# Nanobody substitutions against a hemerythrin-like protein

The target is a bacterial hemerythrin-like domain-containing protein, and the sequence here may be a single domain of it. The binding site is largely helical and mixes nonpolar side chains with polar and charged ones.

Target sequence: MKATEILMQEHRLIEQVLDCLEEAACRLDDGEEIEAEFFIDAAEFVAGFADGSHHRKEEDILFVAMTAKDMPADSGPVAVMLHEHEEGRRLTAAFRSAAEQMKTGDTSAAMDVIQNVLDYVNLLREHIIKEDNVLFPMADQLVTGDDMRVVSRKFEQALAEDEASGEIKRYQELALKLSTALSVVT

Starting nanobody (VHH): EVQLVESGGGTVQPGGSLRLSCEVSGTDDSYTILGWDRQAPGKQRELVATINSLDYETYADSVKGRFAISRDKDKNTVYLEMNNLKPEDTAVYYCDVKVLDIEVFEFSESWGQGTQVTVSS

The two are predicted to dock like this:
């Protein structure tokens, strides 16, 4: 499977969690009770899967291959994607921190959870759209033949490490837990 | 300059149908995502449906199977067919466009003035 196709499949799981995050934030904003643990679990998925696995493959493998084909590293699409990865990390930390405060009974933290979650969801949805529809087609045009086979082999090695550690199964189960929690909450 | 002109809103009974239209100008050949957002009183604006330059469509879960987005490239017009309308669909519906500036790799977003859709019994 081509590296960009692997990343797009991972986007589908990330988008499921983004949908859960948005729904939970909207319910919280409407005055419904949502357990703080929901947002802490979502932050774990985001930091581990979306960032630690998915963005790591982009940053360490795909973007490196693109810049080796003369795409600028400090301006243009790659630089923008790297900046958005950093902003995503900041927002994840912020909504996790706010959720921890909410867990201790600080009801004012709920507004920070809502704002940072919605900012994260909006950022990541636009990020994914740019990757799926523009950046990844660019990557496929720039990195061809044997160079793309090298990229794909490095992706397979990274996935094998994640599989061997049990990380893939853990994050799939976590995404299901988030979706299930919203379905059974009354 | 990007300009958006919506039309087609109104009041309908539950189960009714409406078709929203939005005429779009000023996007040139850029990669674009056309869409509809809505904002109900006291709620945050939410995405309803999009259609991109490749005619790929997306829908919010709340409207899947009931709403259909489409476009007419010759008229530069995007449509939202809304069927089986429910009271919770009551909102101001905004046509929106996101245009990707390839040099800075960022979307610029523009919205129309909005059109009211009211579903009441």
């Amino acid at each position: 499977m081509k590296a960009t196709e692997i990343l797009m499949q991972e986007h589908r799981l990330i988008e499921q969690v983004l949908d859960c995050l948005e729904e939970a934030a909207c319910r919280l904003d409407d005055g419904e009770e949502i357990e703080a643990e929901f947002f802490i679990d979502a932050a774990e998925f985001v930091a581990g899967f979306a960032d630690g696995s998915h963005h790591r493959k982009e940053e360490d493998i795909l973007f490196v291959a693109m810049t080796a084909k003369d795409m600028p590293a400090d301006s243009g699409p790659v630089a923008v994607m790297l900046h958005e990865h950093e902003e995503g990390r900041r927002l994840t930390a912020a909504f996790r921190s706010a959720a921890e405060q909410m867990k201790t009974g600080d009801t004012s933290a709920a507004m920070d959870v809502i704002q940072n979650v919605l900012d994260y969801v909006n950022l990541l949805r636009e990020h994914i759209i740019k990757e799926d529809n523009v950046l990844f087609p660019m990557a496929d045009q720039l990195v061809t033949g044997d160079d793309m086979r090298v990229v794909s082999r490095k992706f397979e090695q990274a996935l094998a490490e994640d599989e061997a550690s049990g990380e893939i199964k853990r994050y799939q189960e976590l995404a299901l837990k988030l979706s299930t929690a919203l379905s059974v909450v009354t | 300059e990007v300009q958006l002109v919506e039309s087609g809103g109104g009041t309908v009974q539950p189960g009714g149908s409406l078709r929203l239209s939005c005429e779009v100008s000023g996007t040139d050949d850029s990669y674009t995502i056309l869409g509809w957002d809505r904002q109900a009183p006291g709620k945050q604006r939410e995405l309803v449906a999009t259609i991109n330059s490749l005619d790929y469509e997306t829908y919010a879960d709340s409207v899947k199977g009931r709403f259909a987005i489409s476009r007419d490239k010759d008229k530069n017009t995007v449509y939202l067919e809304m069927n089986n309308l429910k009271p919770e669909d009551t909102a101001v519906y905004y046509c929106d466009v996101k245009v990707l500036d390839i040099e800075v790799f960022e979307f610029s977003e523009s919205w129309g003035q909005g059109t009211q859709v009211t579903v009441s019994s």

All structures and changes in binding described here come from computational prediction rather than laboratory measurement. Residues are numbered sequentially along each chain, not by an antibody scheme.

At the start, the binder's CDR3 loop sets Phe105 among target Pro77, Val80, Met81, Lys130, Val134 and Leu135. Binder Tyr31 in CDR1 and Asn52 in CDR2 both hydrogen-bond to target Asn133. Each step modifies the current lead, the best design so far, and is compared with it.

## Step 1: Leu54 to Phe

Changing Leu54 to Phe in CDR2 greatly increases predicted affinity. The leucine only grazes target Asn133, whereas the phenylalanine rests against target Pro137. Aromatic faces pair well with proline rings, which may explain the gain.

The binder also repositions. Its Tyr31 gives up target Asn133, hydrogen bond included, and meets Met138; its Ile33 moves from target Ile129 to Asn133; and its Phe107 reaches target Val134. This variant becomes the current lead.

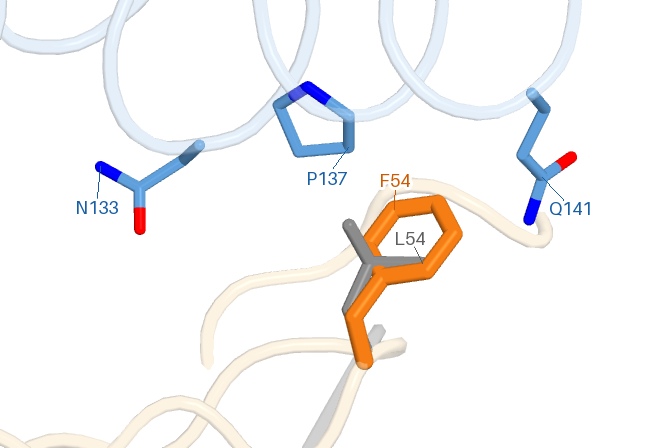
Leu54 to Phe near target Asn133, Pro137 and Gln141, with the old binder laid onto the new pose (old side chain gray, new one orange, target residues blue). These views use one predicted model apiece and draw its polar contacts as dashes; the text follows the consensus of the predictions, so the two can differ.

## Step 2: Tyr56 to Ile and Phe105 to Tyr

Together, Tyr56 to Ile in CDR2 and Phe105 to Tyr in CDR3 are computed to be unfavorable. Position 56 loses its contact with target Met8. Tyr105 keeps most of the phenylalanine's neighbors and the backbone hydrogen bond to target Lys130, but loses Leu135. A hydroxyl may be costly in such nonpolar surroundings, though this step cannot separate the substitutions. Neither is kept.

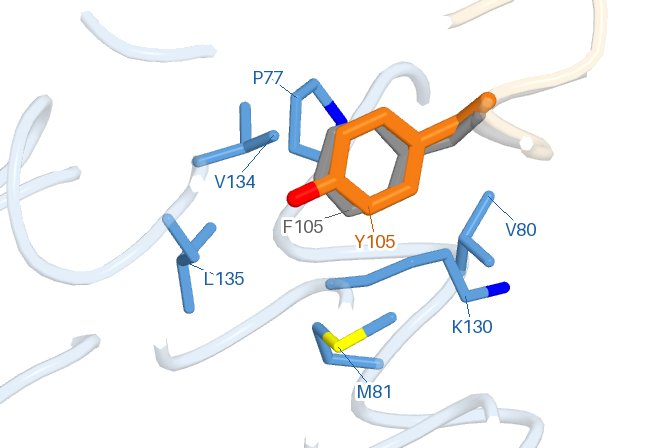
Phe105 to Tyr among target Pro77, Val80, Met81, Lys130, Val134 and Leu135.

## Step 3: Glu57 to Ile

Predicted affinity is essentially unchanged by Glu57 to Ile. Neither side chain at this CDR2 position makes lasting contact with the target, which probably explains why removing the charge matters so little. Glu57 stays.

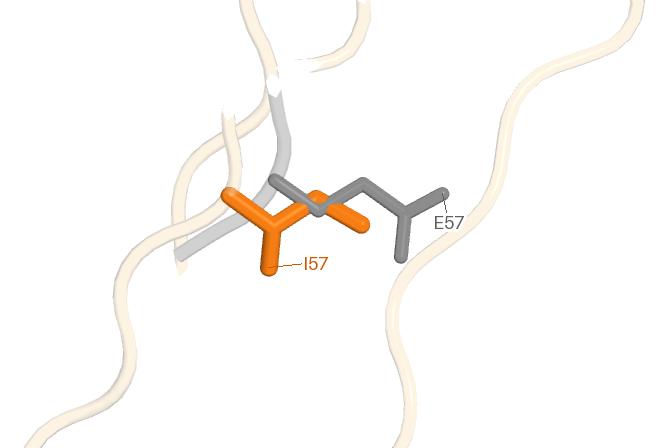
Glu57 to Ile, with no target residue near enough to draw.

## Step 4: Ile33 to Phe

With Ile33 to Phe in CDR1, predicted affinity decreases sharply. The isoleucine lies against target Asn133, but the phenylalanine finds no stable partner, and the binder shifts. Binder Asn52 loses its hydrogen bond to target Asn133, while binder Phe54 and Tyr31 leave target Pro137 and Met138, respectively.

New CDR3 contacts, including a salt bridge from Lys98 to target Glu126, do not compensate. The ring seems too bulky for the existing arrangement, and Ile33 is retained.

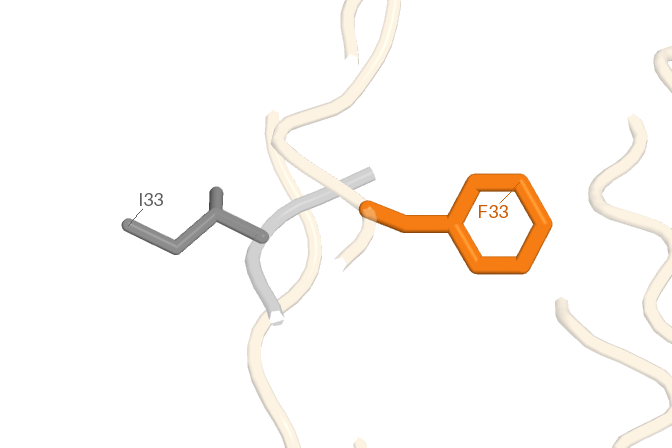
Ile33 to Phe, with the old binder laid onto the new pose and no target residue within drawing range.

## Step 5: Phe107 to Leu

The CDR3 substitution Phe107 to Leu is computed to be favorable. Leucine keeps the contacts with target Ile129 and Lys130 while releasing Val134. Elsewhere, binder Asn52 gains a hydrogen bond to the backbone of target Asn133, and binder Lys98 and Leu100 settle against target Ile129 and Lys130, respectively.

The smaller side chain may let its neighbors fit better, outweighing the loss of binder Tyr31's contact with target Met138 and binder Glu106's salt bridge to target Lys130. Leu107 joins Phe54 in the current lead.

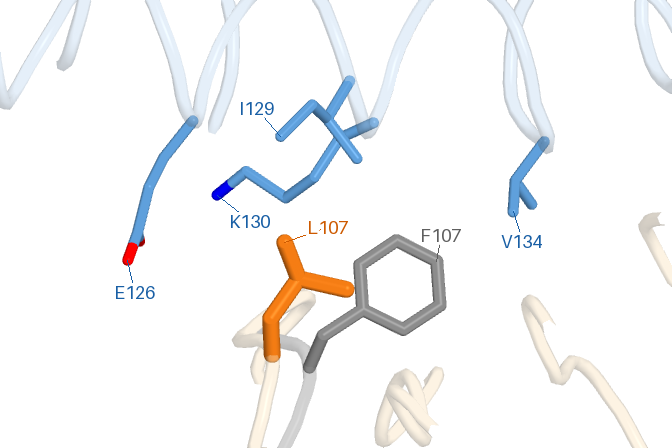
Phe107 to Leu beside target Glu126, Ile129, Lys130 and Val134.

## Step 6: Ile33 to Val

Shortening Ile33 to Val decreases predicted affinity. Both residues touch target Asn133, so the contacts do not explain the result. Since the larger phenylalanine also fares worse, isoleucine may be close to the size this position accommodates best. It remains in place.

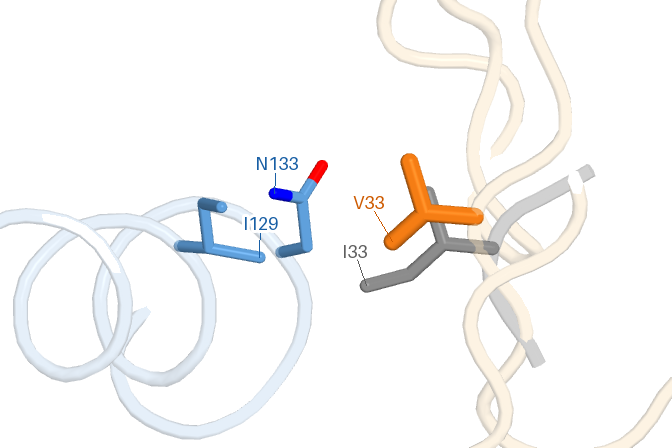
Ile33 to Val near target Ile129 and Asn133.

## Step 7: Tyr56 to His

Tyr56 to His is computed to be roughly neutral. In the current lead, the tyrosine leans on target Pro137, and histidine does the same. One flat ring apparently stands in for another, and the substitution is not adopted.

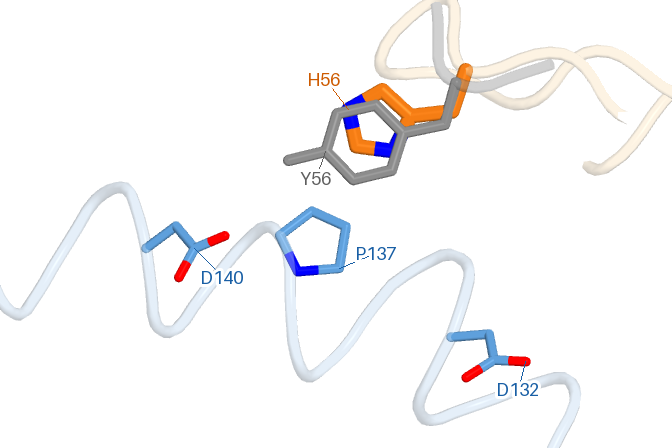
Tyr56 to His beside target Asp132, Pro137 and Asp140.

## Step 8: Tyr56 to Ile

On its own, Tyr56 to Ile leaves predicted affinity about level. Isoleucine only brushes target Pro137, so the tyrosine's fuller contact seems to contribute little. This points toward Phe105 to Tyr as the liability in step 2, although that comparison uses an earlier lead. The current lead is unchanged.

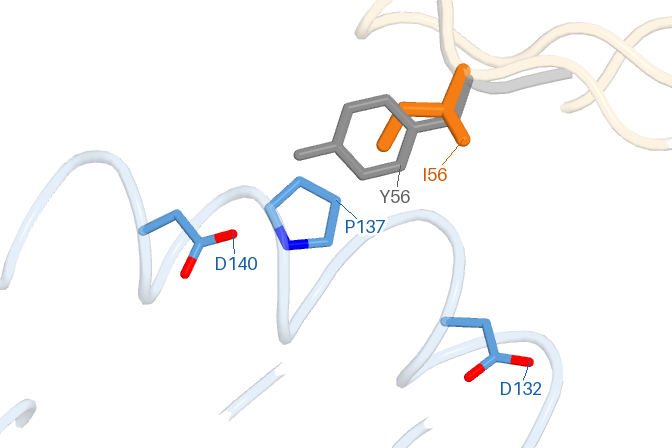
Tyr56 to Ile with target Asp132, Pro137 and Asp140.

## Step 9: Tyr56 to Gln and Leu100 to Ile

Predicted affinity increases when Tyr56 to Gln is combined with Leu100 to Ile in CDR3. Gln56 only skims target Asp132 and Pro137, in place of the tyrosine's firmer contact with the proline. Ile100 stays against target Lys130 but drops the leucine's contact with Val134, which binder Phe54 now reaches.

Binder Asn52 loses its bond to the backbone of target Asn133, and binder Phe105 loses target Leu135. A better seat for Phe54 could offset these losses, but neither substitution can be credited alone. Both enter the current lead.

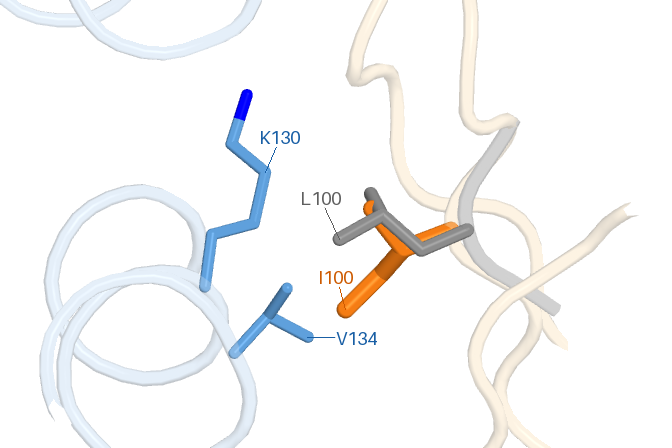
Leu100 to Ile next to target Lys130 and Val134.

## Step 10: Asn52 to His

Asn52 to His in CDR2 is computed to be unfavorable. Histidine still touches target Asn133 but lacks the asparagine's hydrogen bond to it. Such bonds depend on distance and angle, and the ring probably cannot place its polar atoms where the small amide does. The current lead keeps Asn52.

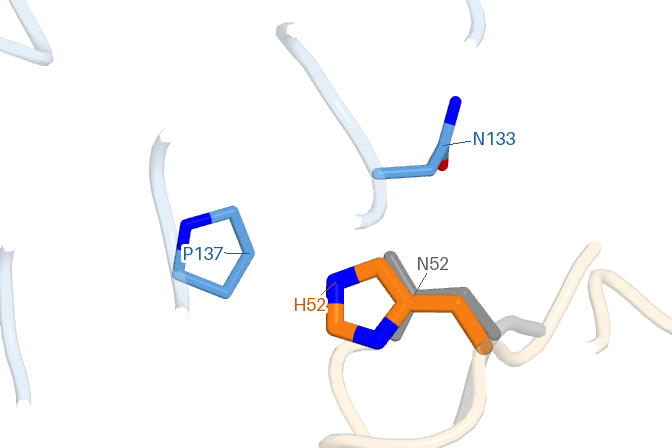
Asn52 to His near target Asn133 and Pro137.

## Step 11: Phe105 to His and Leu107 to Phe

Pairing Phe105 to His with Leu107 to Phe causes a large decrease in predicted affinity. The binder moves, and His105 leaves target Pro77, Met81 and Val134 for His83 and a hydrogen bond with Glu84. It retains Val80, but holds Lys130 only through the backbone hydrogen bond. Position 107 trades target Lys130 for Glu126 while keeping Ile129.

The more polar histidine plausibly suits the nonpolar patch poorly. However, the pair also undoes the favorable change of step 5, so both substitutions may contribute. Both are discarded.

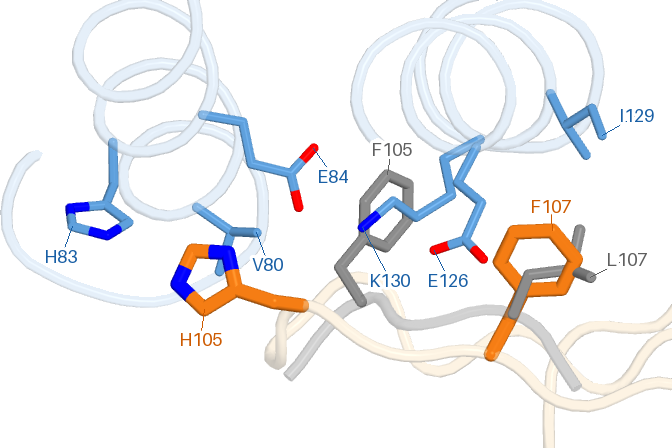
Phe105 to His and Leu107 to Phe, with the old binder laid onto the new pose, near target Val80, His83, Glu84, Glu126, Ile129 and Lys130.

## Step 12: Tyr31 to Phe

In CDR1, Tyr31 to Phe makes little difference to predicted affinity. The ring stays on target Val134 and additionally reaches Met138. The hydroxyl appears dispensable, yet the added contact brings no clear benefit, and Tyr31 remains.

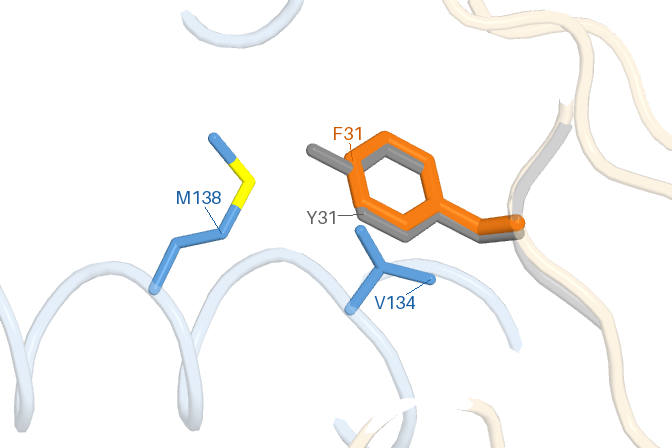
Tyr31 to Phe beside target Val134 and Met138.

## Step 13: Asn52 to Glu and Phe105 to Tyr

The combination of Asn52 to Glu and Phe105 to Tyr is computed to be strongly unfavorable. Glu52 touches target Asn133 without the former hydrogen bond. Tyr105 preserves the phenylalanine's contacts and adds hydrogen bonds to the backbone of target Lys130 and Leu135, while binder Tyr31 gains target Met138.

Polar groups must shed water to enter an interface, and new bonds may not repay that cost. Either the carboxylate or the hydroxyl could be penalized in this way, on top of the lost bond to Asn133. Neither substitution is carried forward.

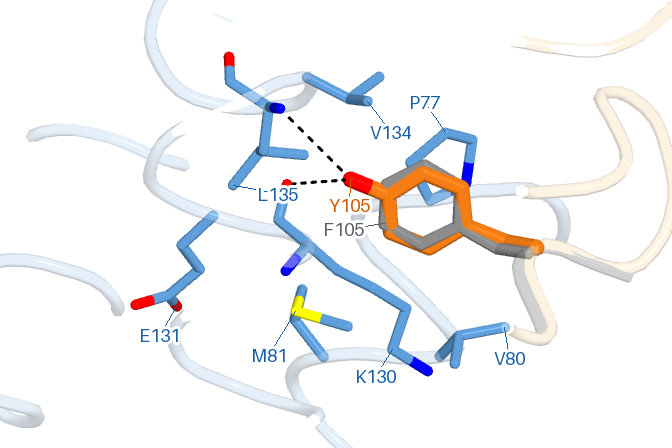
Phe105 to Tyr amid target Pro77, Val80, Met81, Lys130, Glu131, Val134 and Leu135.

## Step 14: Asp55 to Gly and Val104 to Ser

Predicted affinity holds about steady with Asp55 to Gly in CDR2 and Val104 to Ser in CDR3. Position 55 has no persistent target partner before or after, and position 104 only grazes target Val80 in either form. Both appear peripheral, and the current lead stands.

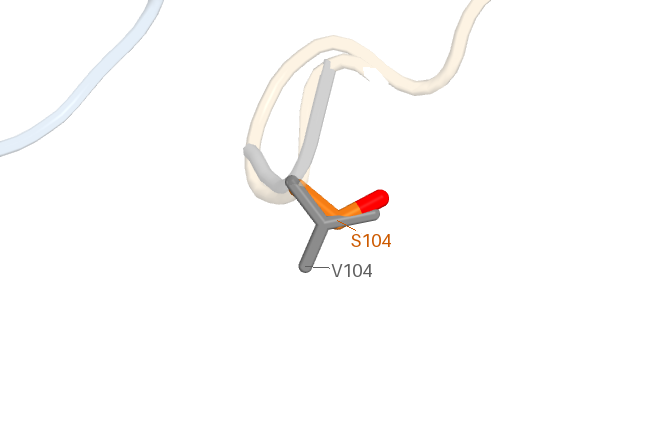
Val104 to Ser, with no target residue close enough to show.

## Step 15: Phe54 to Ile

A decrease in predicted affinity follows Phe54 to Ile. In the current lead, the phenylalanine spans target Val134, Pro137, Met138 and Gln141, whereas isoleucine reaches only Pro137. New contacts from binder Ile100, Ile102 and Phe105 do not make up the difference. Together with the earlier leucine, this suggests that the surface prefers a broad ring to a branched aliphatic chain. Phe54 is kept.

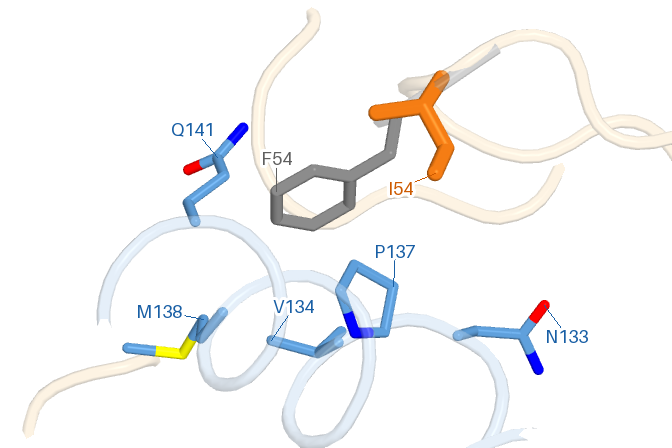
Phe54 to Ile near target Asn133, Val134, Pro137, Met138 and Gln141.

## Step 16: Glu103 to Arg

The CDR3 charge reversal Glu103 to Arg is computed to have no appreciable effect. Glutamate makes only glancing contact with target Gly76, and arginine has no consistent partner. Charge here seems unimportant, and Glu103 stays.

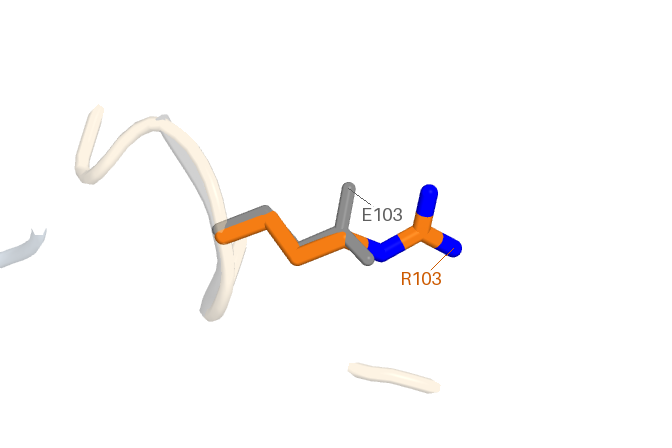
Glu103 to Arg, with no target residue near enough to appear.

## The resulting design

The best design overall comes from step 9 and carries Leu54 to Phe, Tyr56 to Gln, Leu100 to Ile and Phe107 to Leu. Its predicted affinity is far higher than that of the starting nanobody, and its interface is modelled with confidence.

Final sequence: EVQLVESGGGTVQPGGSLRLSCEVSGTDDSYTILGWDRQAPGKQRELVATINSFDQETYADSVKGRFAISRDKDKNTVYLEMNNLKPEDTAVYYCDVKVIDIEVFELSESWGQGTQVTVSS

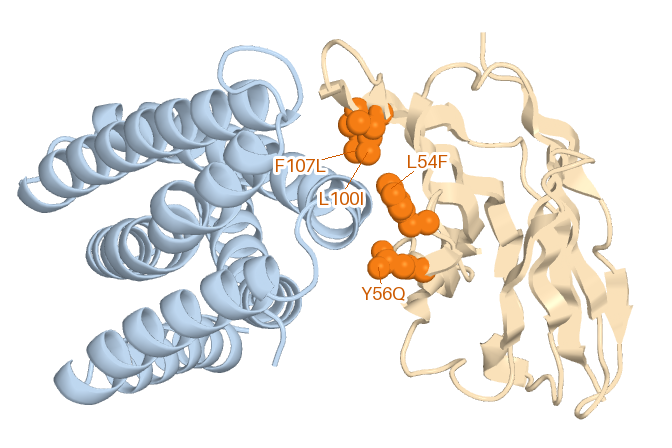
The whole final complex, with the target pale blue, the binder pale orange and side chains that differ from the start as orange spheres.

## What this target wants from a binder

The predictions favor phenylalanine at binder positions 54 and 105. Phe54 covers target Val134, Pro137, Met138 and Gln141, where leucine and isoleucine do less well. Phe105 occupies the patch formed by target Pro77, Val80, Met81, Lys130 and Val134, and makes a backbone hydrogen bond to Lys130.

Around target Asn133, they favor a small hydrogen-bonding amide at binder position 52 and isoleucine at 33. Along target Ile129 and Lys130, medium aliphatic side chains suit the binder: Leu107 and Ile100, the latter tested only alongside Gln56. Binder Lys98 also rests on target Ile129, and either tyrosine or phenylalanine at binder position 31 covers target Val134.

The predictions disfavor enlarging or trimming binder Ile33 and sacrificing Asn52's hydrogen bond. More polar rings at 105 also look risky, although they appear only in paired substitutions. The changes tried at binder positions 55, 57, 103 and 104, and at 56 alone, have little computed effect, so the fit of the central side chains appears to matter more than the chemistry of the rim.